Designing a helical minibinder against a Cellvibrio DUF6488 protein

The surface covered by this binder is made of a few strand residues, the loops around them and a short helical stretch near the target's C-terminus. It mixes aromatic and aliphatic side chains with polar groups and exposed backbone. The target is a DUF6488 family protein from Cellvibrio, or possibly one domain of it.

Target sequence: MKNPIFALLFGLLSGVTSVIAHEGHDHSYITETSAVDVAKNYSIQLTSTKGEFEVDSLPESWREVSTKNAKLHENGDGYYIVAVENAKEQKTLYVLMTSNGDVYGANFTGEFAILKR

Starting binder, 93 residues: QGEERKEELMEEMQELFRRMLRYYQYFSGRLGPEEREVLRRLFRMFVRLFDKAEEADLEEIERLYKQMLRTYDAFLRKAYIFLEEERRRAAQQ

Predicted starting complex, target first:
Amino acid sequence: MKNPIFALLFGLLSGVTSVIAHEGHDHSYITETSAVDVAKNYSIQLTSTKGEFEVDSLPESWREVSTKNAKLHENGDGYYIVAVENAKEQKTLYVLMTSNGDVYGANFTGEFAILKR
Amino acid sequence: QGEERKEELMEEMQELFRRMLRYYQYFSGRLGPEEREVLRRLFRMFVRLFDKAEEADLEEIERLYKQMLRTYDAFLRKAYIFLEEERRRAAQQ
Repeated sequence: MKNPIFALLFGLLSGVTSVIAHEGHDHSYITETSAVDVAKNYSIQLTSTKGEFEVDSLPESWREVSTKNAKLHENGDGYYIVAVENAKEQKTLYVLMTSNGDVYGANFTGEFAILKR
Repeated sequence: QGEERKEELMEEMQELFRRMLRYYQYFSGRLGPEEREVLRRLFRMFVRLFDKAEEADLEEIERLYKQMLRTYDAFLRKAYIFLEEERRRAAQQ
């Protein structure tokens, strides 16, 4: 942030961020089990829609995945990444979502540029 | 040098995103479904702009960064307005 006006605005928001960290972490988070379900359901949705994010439409075999094929890959600050494995296709779909379960990324690498430092 | 500037802008975008994600997490538990949907759309727009920036040259990245700043500002303004309305409703108890 090089513009002093923006630096001032972000400085004020630092105080708000501190308050948010103390109060907000309990009621907006879905459980890890729910995150796994969200990702599994998302992978099934991709069999019947056009591709989204970095992923083309998935083959029909993805309709057979279950929560047993999905596991939490990363529990980050405000987000989950879930790995959904499909042995038949020999691929793992990584699904990125907010801690509230809103999917906003997916790929076959598990690397998401928007999250990098 | 062009590559260094591109990296700086991408890092700024990532920092904004981390802040936005924290706010989104907070607001999701405190707002009703209609207000949450407004914030969700702005959140998703920010992410889409970042995805475009990954594939863009420097001139377009600078343009996208300005759009991302406006999206971030709109997100915070809406979030603040919604939070203030919620506080006023609670105070009428």

All structures and binding outcomes here come from computation, and nothing has been measured.

The binder has three helices and meets the target mainly through the first two. Each mutant is compared with the baseline, the best design up to that point. Residues belong to the binder unless identified as the target's.

The first mutant, Glu54Leu with Tyr72Ser, is predicted to be strongly deleterious. On helix 2, leucine keeps the glutamate's contact with target Ala113 and removes a negative charge from near the target's own Glu54. The binder nevertheless settles differently, and Gln14 no longer rests against target Ile114 and Lys116. Position 72, on helix 3, has no lasting contact with the target in either form. Losing a large aromatic there might disturb the binder's fold, but the contacts do not settle the cause.

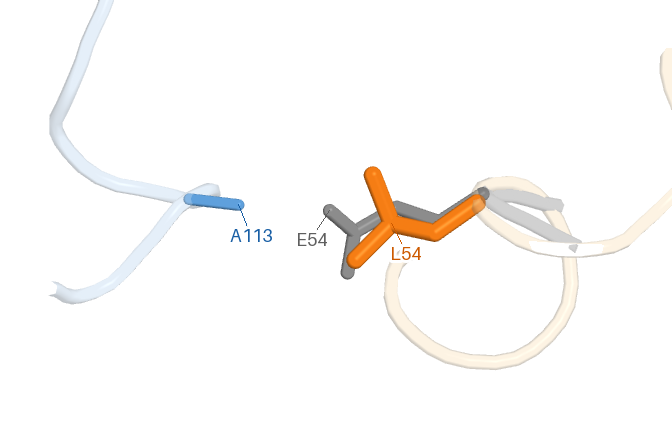
Glu54Leu beside target Ala113, with the old side chain gray, the new one orange and target residues blue. These views use one predicted model apiece and draw its polar contacts as dashes; some don't hold up in repeat predictions, and the text doesn't count them.

With Val47Tyr and Phe50Trp, both on helix 2, predicted binding is much weaker. The larger rings retain the contacts with target Tyr104, Ala113 and Ile114, and Tyr47 also reaches target Phe53. Contacts along helix 1 rearrange, with Arg18 losing its hydrogen bond to the backbone of target Lys116. The patch may have too little room for both enlargements.

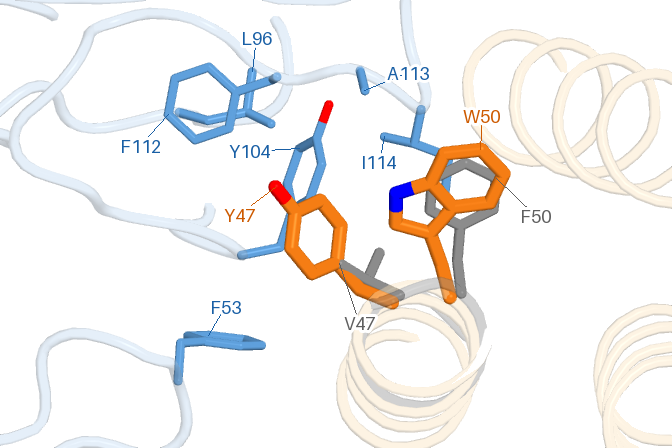
Val47Tyr and Phe50Trp among target Phe53, Tyr104, Ala113 and Ile114.

Combining Arg18Trp on helix 1 with Arg44Leu on helix 2 is predicted to be beneficial. Arg18 bonds to the backbone of target Lys116 but lies close to the like charge of target Arg117, whereas tryptophan lies against target Tyr79 and Leu115. Leu44 gives up a salt bridge to target Glu52, keeps target Phe53 and adds target Tyr104. As the binder repositions, Glu7 and Met10 engage target Arg117. Relief of repulsion and burial of nonpolar surface could both contribute. Both substitutions enter the baseline.

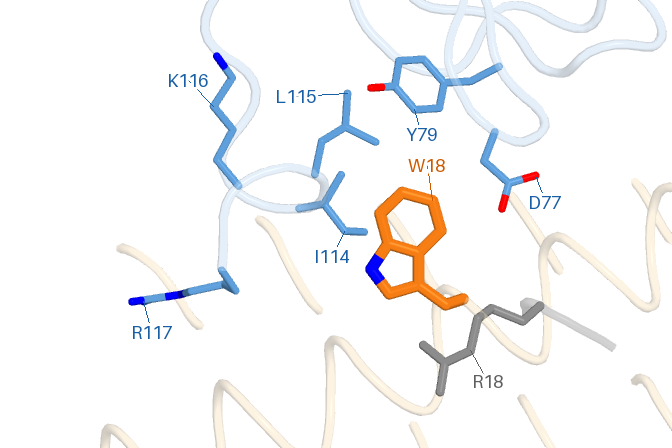
Arg18Trp with target Tyr79, Leu115, Lys116 and Arg117.

Tyr23Glu with Tyr26Phe, both on helix 1, is predicted to be neutral. Tyr23 only grazes target Leu12 and Leu13, and in a somewhat altered arrangement the glutamate meets target Ile20. Position 26 touches that isoleucine with or without its hydroxyl, which therefore seems dispensable. The baseline is unchanged.

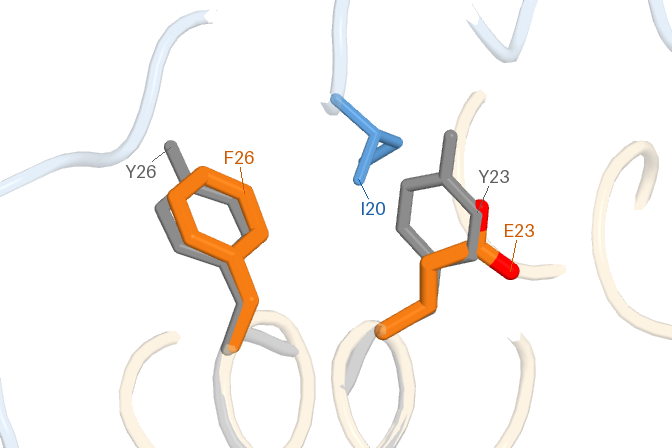
Tyr23Glu and Tyr26Phe near target Ile20.

When Tyr23Glu is paired with the reversion Leu44Arg, predicted binding is weaker. Glu23 makes no persistent contact, while Arg44 recovers the salt bridge to target Glu52 at the expense of target Phe53 and Tyr104. Gln14 also loses its bond to the backbone of target Leu115. Since Tyr23Glu is tolerated in the previous mutant, the reversion is the likelier cause. Nonpolar contact at position 44 appears to be worth more than an ion pair, which must compete with water.

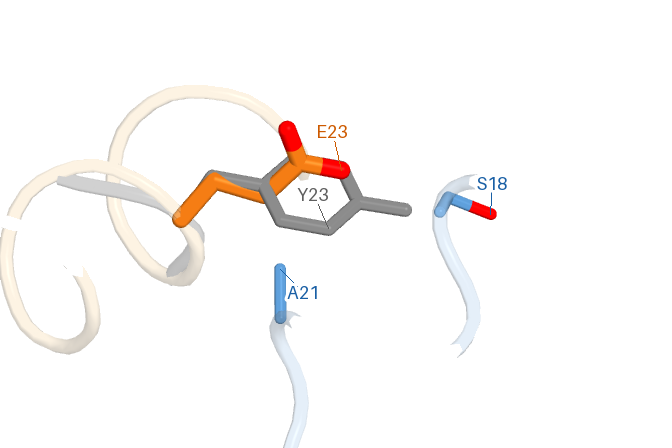
Tyr23Glu near target Ser18 and Ala21.

Arg30Gly on helix 1, together with Phe43Tyr on helix 2, gives far weaker predicted binding. Glycine removes a salt bridge to target Glu23 and tends to loosen a helix. Tyr43 still sits against target Thr98 and Tyr104, but brings a hydroxyl that may be costly to bury. Glu7 and Met10 also let go of target Arg117. Either substitution could be responsible.

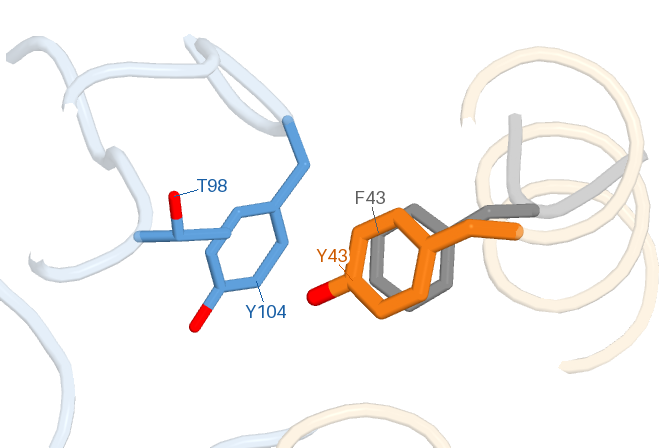
Phe43Tyr against target Thr98 and Tyr104.

The pair Glu54Asp and Arg77Gln leaves predicted binding about the same. Although shorter, aspartate preserves both the contact with target Ala113 and the salt bridge that Glu54 makes to target Arg117 in this baseline. Position 77, on helix 3, stays clear of the target. Neither substitution is kept.

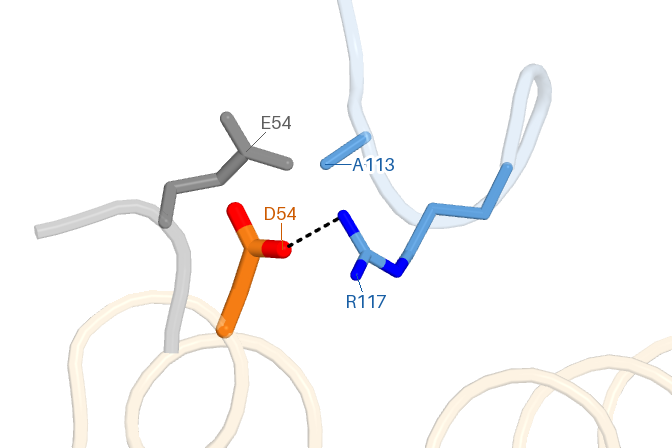
Glu54Asp with target Ala113 and Arg117.

Phe50Met with Arg70Ile is predicted to be deleterious. The phenyl ring spans target Ala113, Ile114 and Arg117, while the narrower methionine reaches only Ile114. The binder moves, and Gln14 loses its bond to the backbone of target Leu115. Reduced coverage is a plausible cost in this setting, although position 70 on helix 3 could matter indirectly, despite making no regular target contact.

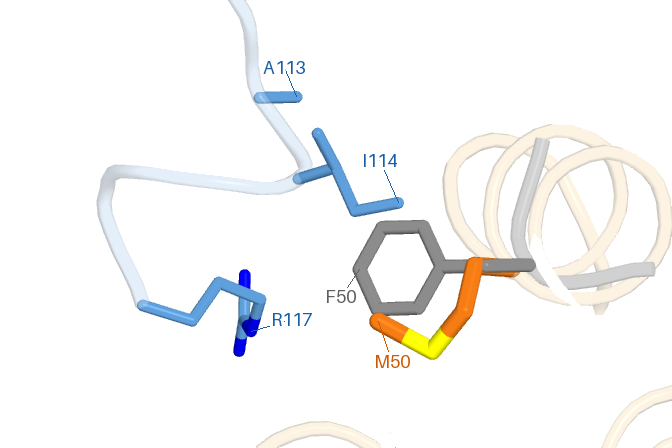
Phe50Met beside target Ala113, Ile114 and Arg117.

For Tyr24Ala on helix 1 and Arg40Gly on helix 2, the prediction is a large loss of binding. Tyr24 lies against target Thr98 and Asp102 and hydrogen bonds to the aspartate, and alanine does none of this. Arg40 also touches target Asp102, while the glycine merely brushes target Phe6 and Phe10 in a displaced complex. Removing both side chains probably leaves the aspartate's loop unsupported, and the glycine may destabilize helix 2.

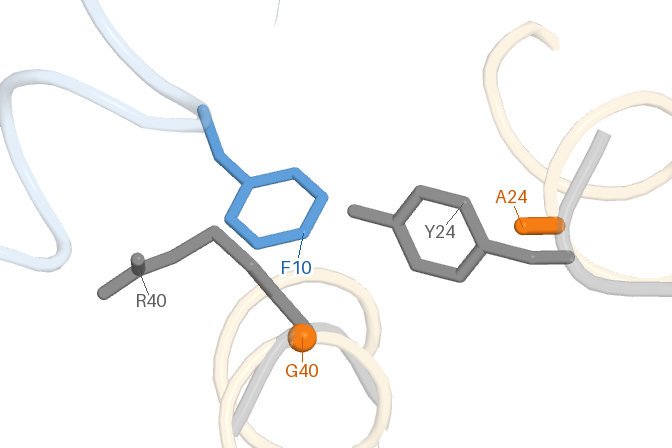
Tyr24Ala and Arg40Gly, shown with target Phe10.

Introducing Arg40Tyr and Phe43Tyr on helix 2 is predicted to be severely deleterious. In the baseline, Arg40 meets target Asp102 and Phe43 meets target Thr98 and Tyr104. The mutant cannot be placed reliably on the target, so its contacts offer no explanation. Phe43Tyr has now appeared in two large losses, which casts suspicion on the hydroxyl without isolating it.

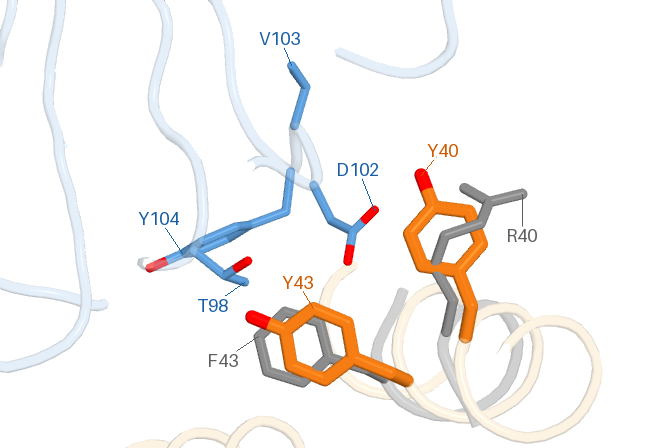
Arg40Tyr and Phe43Tyr laid onto the baseline complex, near target Thr98, Asp102 and Tyr104.

Predicted binding hardly changes with Tyr23Asn and Tyr80Ile. Position 23 trades a glancing contact with target Leu12 and Leu13 for an equally faint one with target Thr17 and Ala21. On helix 3, position 80 loses a marginal touch on target Leu13. Both tyrosines seem peripheral, and the baseline stands.

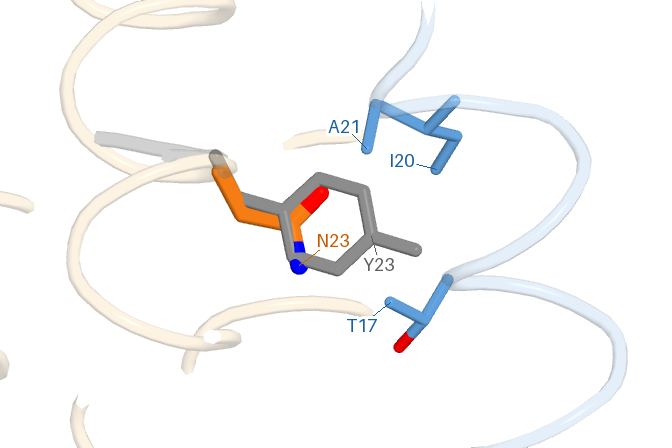
Tyr23Asn near target Thr17, Ile20 and Ala21.

Phe43Asn with Val47Ile, both on helix 2, makes predicted binding much weaker. Asparagine hydrogen bonds to target Tyr104 but loses target Thr98, and isoleucine keeps target Tyr104 but loses target Ile114. The binder shifts, releasing target Arg117 from Glu7 and Met10. The new hydrogen bond apparently cannot make up for the lost nonpolar fit.

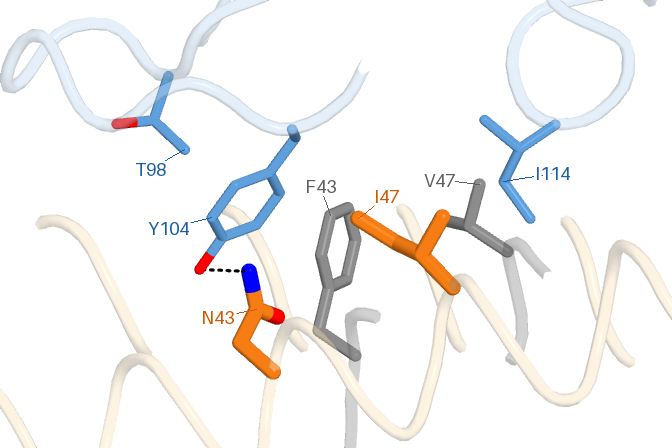
Phe43Asn and Val47Ile with target Thr98, Tyr104 and Ile114.

Gln25Asn on helix 1, combined with Arg77Ala, is neutral in the prediction. Glutamine hydrogen bonds to target Gly78 and Ser99. The shorter asparagine bonds to the backbone of both and touches target Tyr29, while its own backbone bonds to target Asn100. Either amide seems to suit these polar loops, and position 77 again has no target partner. The baseline remains as it is.

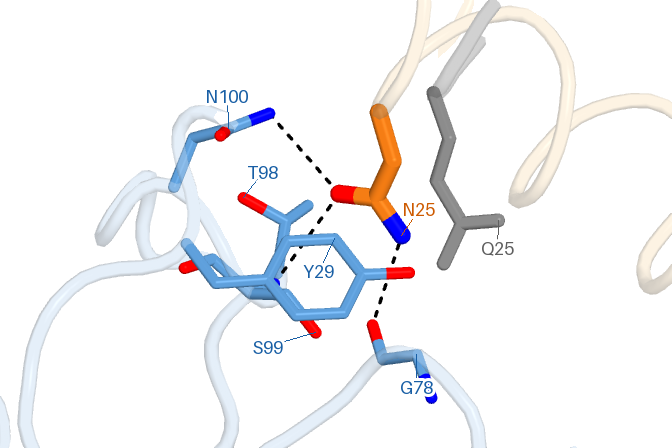
Gln25Asn among target Tyr29, Gly78, Ser99 and Asn100.

Gln14Arg with Gln25Asn, both on helix 1, yields stronger predicted binding. Gln14 bonds to the backbone of target Ile114 and Leu115, whereas the longer arginine lies along target Ile114 and Lys116 and bonds to the lysine's backbone. Asn25 again engages target Tyr29, Gly78 and Ser99, and its backbone now bonds to target Ser28. In the adjusted complex, Trp18 replaces Glu7 and Met10 against target Arg117, Arg30 pairs with target Asp26, and Arg48 parts from target Glu52. Because Gln25Asn is neutral in the preceding mutant, the gain probably comes from Arg14 or from the combination. Both are carried forward.

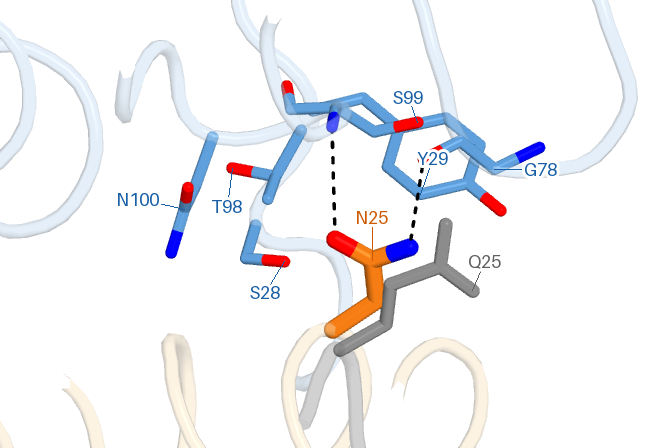
Gln25Asn with target Ser28, Tyr29, Gly78 and Ser99.

Against this baseline, Phe50Met with Glu54Trp is predicted to be neutral. Methionine again keeps only target Ile114, but Trp54 covers both target Ala113 and Ile114, where the glutamate touches just the alanine. Arg14 loses its contact with target Ile114 and its bond to target Lys116. The indole may compensate for the missing phenyl ring, though the baseline also differs from that of the earlier Phe50Met mutant. Neither substitution is retained.

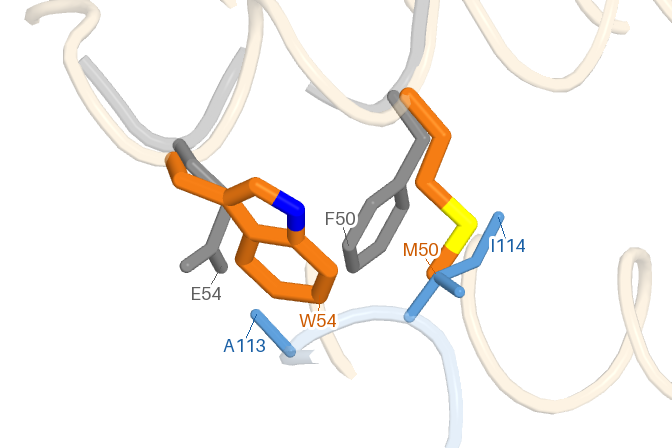
Phe50Met and Glu54Trp beside target Ala113 and Ile114.

Tyr26Phe and Arg36Tyr together produce no clear change in predicted binding. Position 26 moves from skimming target Asp26 to lying against target Val19 and Ile20. On helix 2, Tyr36 hydrogen bonds to target Asp102, where the arginine has no stable partner. Added contacts at the rim evidently need not improve a design, and the baseline is kept.

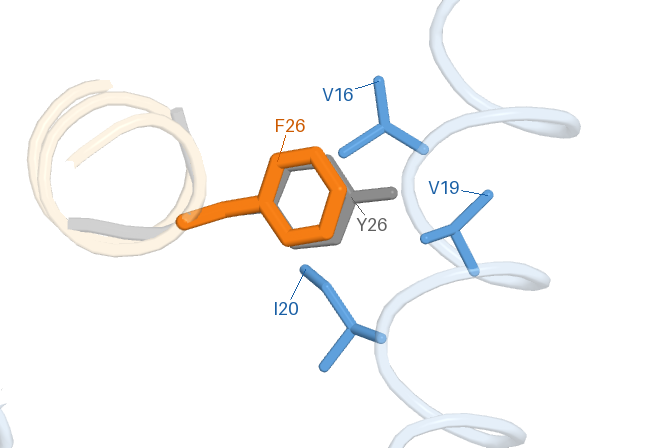
Tyr26Phe near target Val16, Val19 and Ile20.

Asn25Phe with Phe43Glu is predicted to be highly deleterious. No dependable complex emerges, so any explanation rests on the baseline contacts. Phenylalanine cannot reproduce the asparagine's side-chain hydrogen bonds to target Gly78 and Ser99, and glutamate would put a charge against target Thr98 and Tyr104. Each site plausibly receives the chemistry better suited to the other.

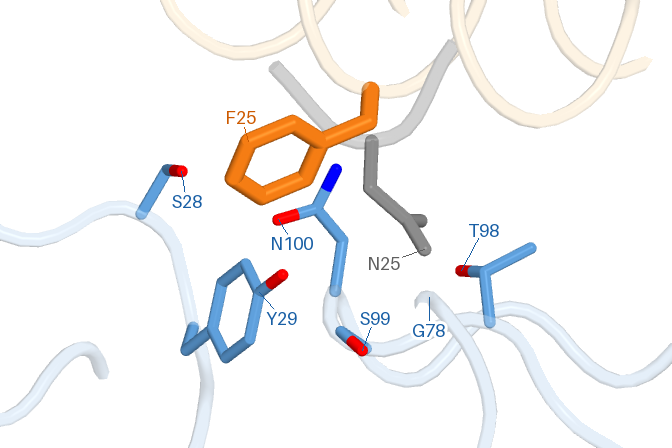
Asn25Phe among target Ser28, Tyr29, Gly78 and Ser99.

The best design overall carries Gln14Arg, Arg18Trp, Gln25Asn and Arg44Leu. Its interface is modelled with confidence, and its predicted binding is stronger than that of the starting design.

Final sequence: QGEERKEELMEEMRELFWRMLRYYNYFSGRLGPEEREVLRRLFLMFVRLFDKAEEADLEEIERLYKQMLRTYDAFLRKAYIFLEEERRRAAQQ

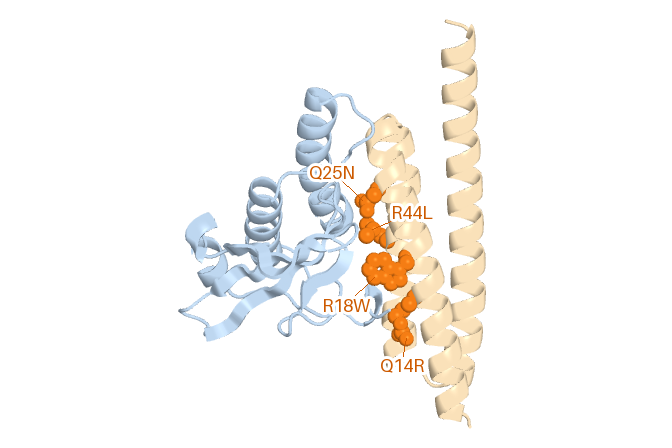
The final complex, with the target pale blue, the binder pale orange and the side chains that differ from the start as orange spheres.

For this target, the predictions favor a closely fitted nonpolar face over target Thr98, Tyr104, Ala113 and Ile114, supplied by Phe17, Leu21, Phe43, Leu44, Val47 and Phe50. Of these, positions 17 and 21 are untested. A large aromatic at position 18 suits target Tyr79, Leu115 and Arg117. Around this core, the favored polar partners are arginine at 14 for the backbone of target Lys116, tyrosine at 24 for target Asp102, and an amide at 25 for target Gly78 and Ser99. Positions 23, 26, 36, 77 and 80 appear more tolerant.

The predictions argue against polar or charged replacements for Phe43, arginine at 44, enlarging positions 47 and 50 together, and stripping the side chains that meet target Asp102. Since every mutant carries two substitutions, these preferences for individual positions remain inferences.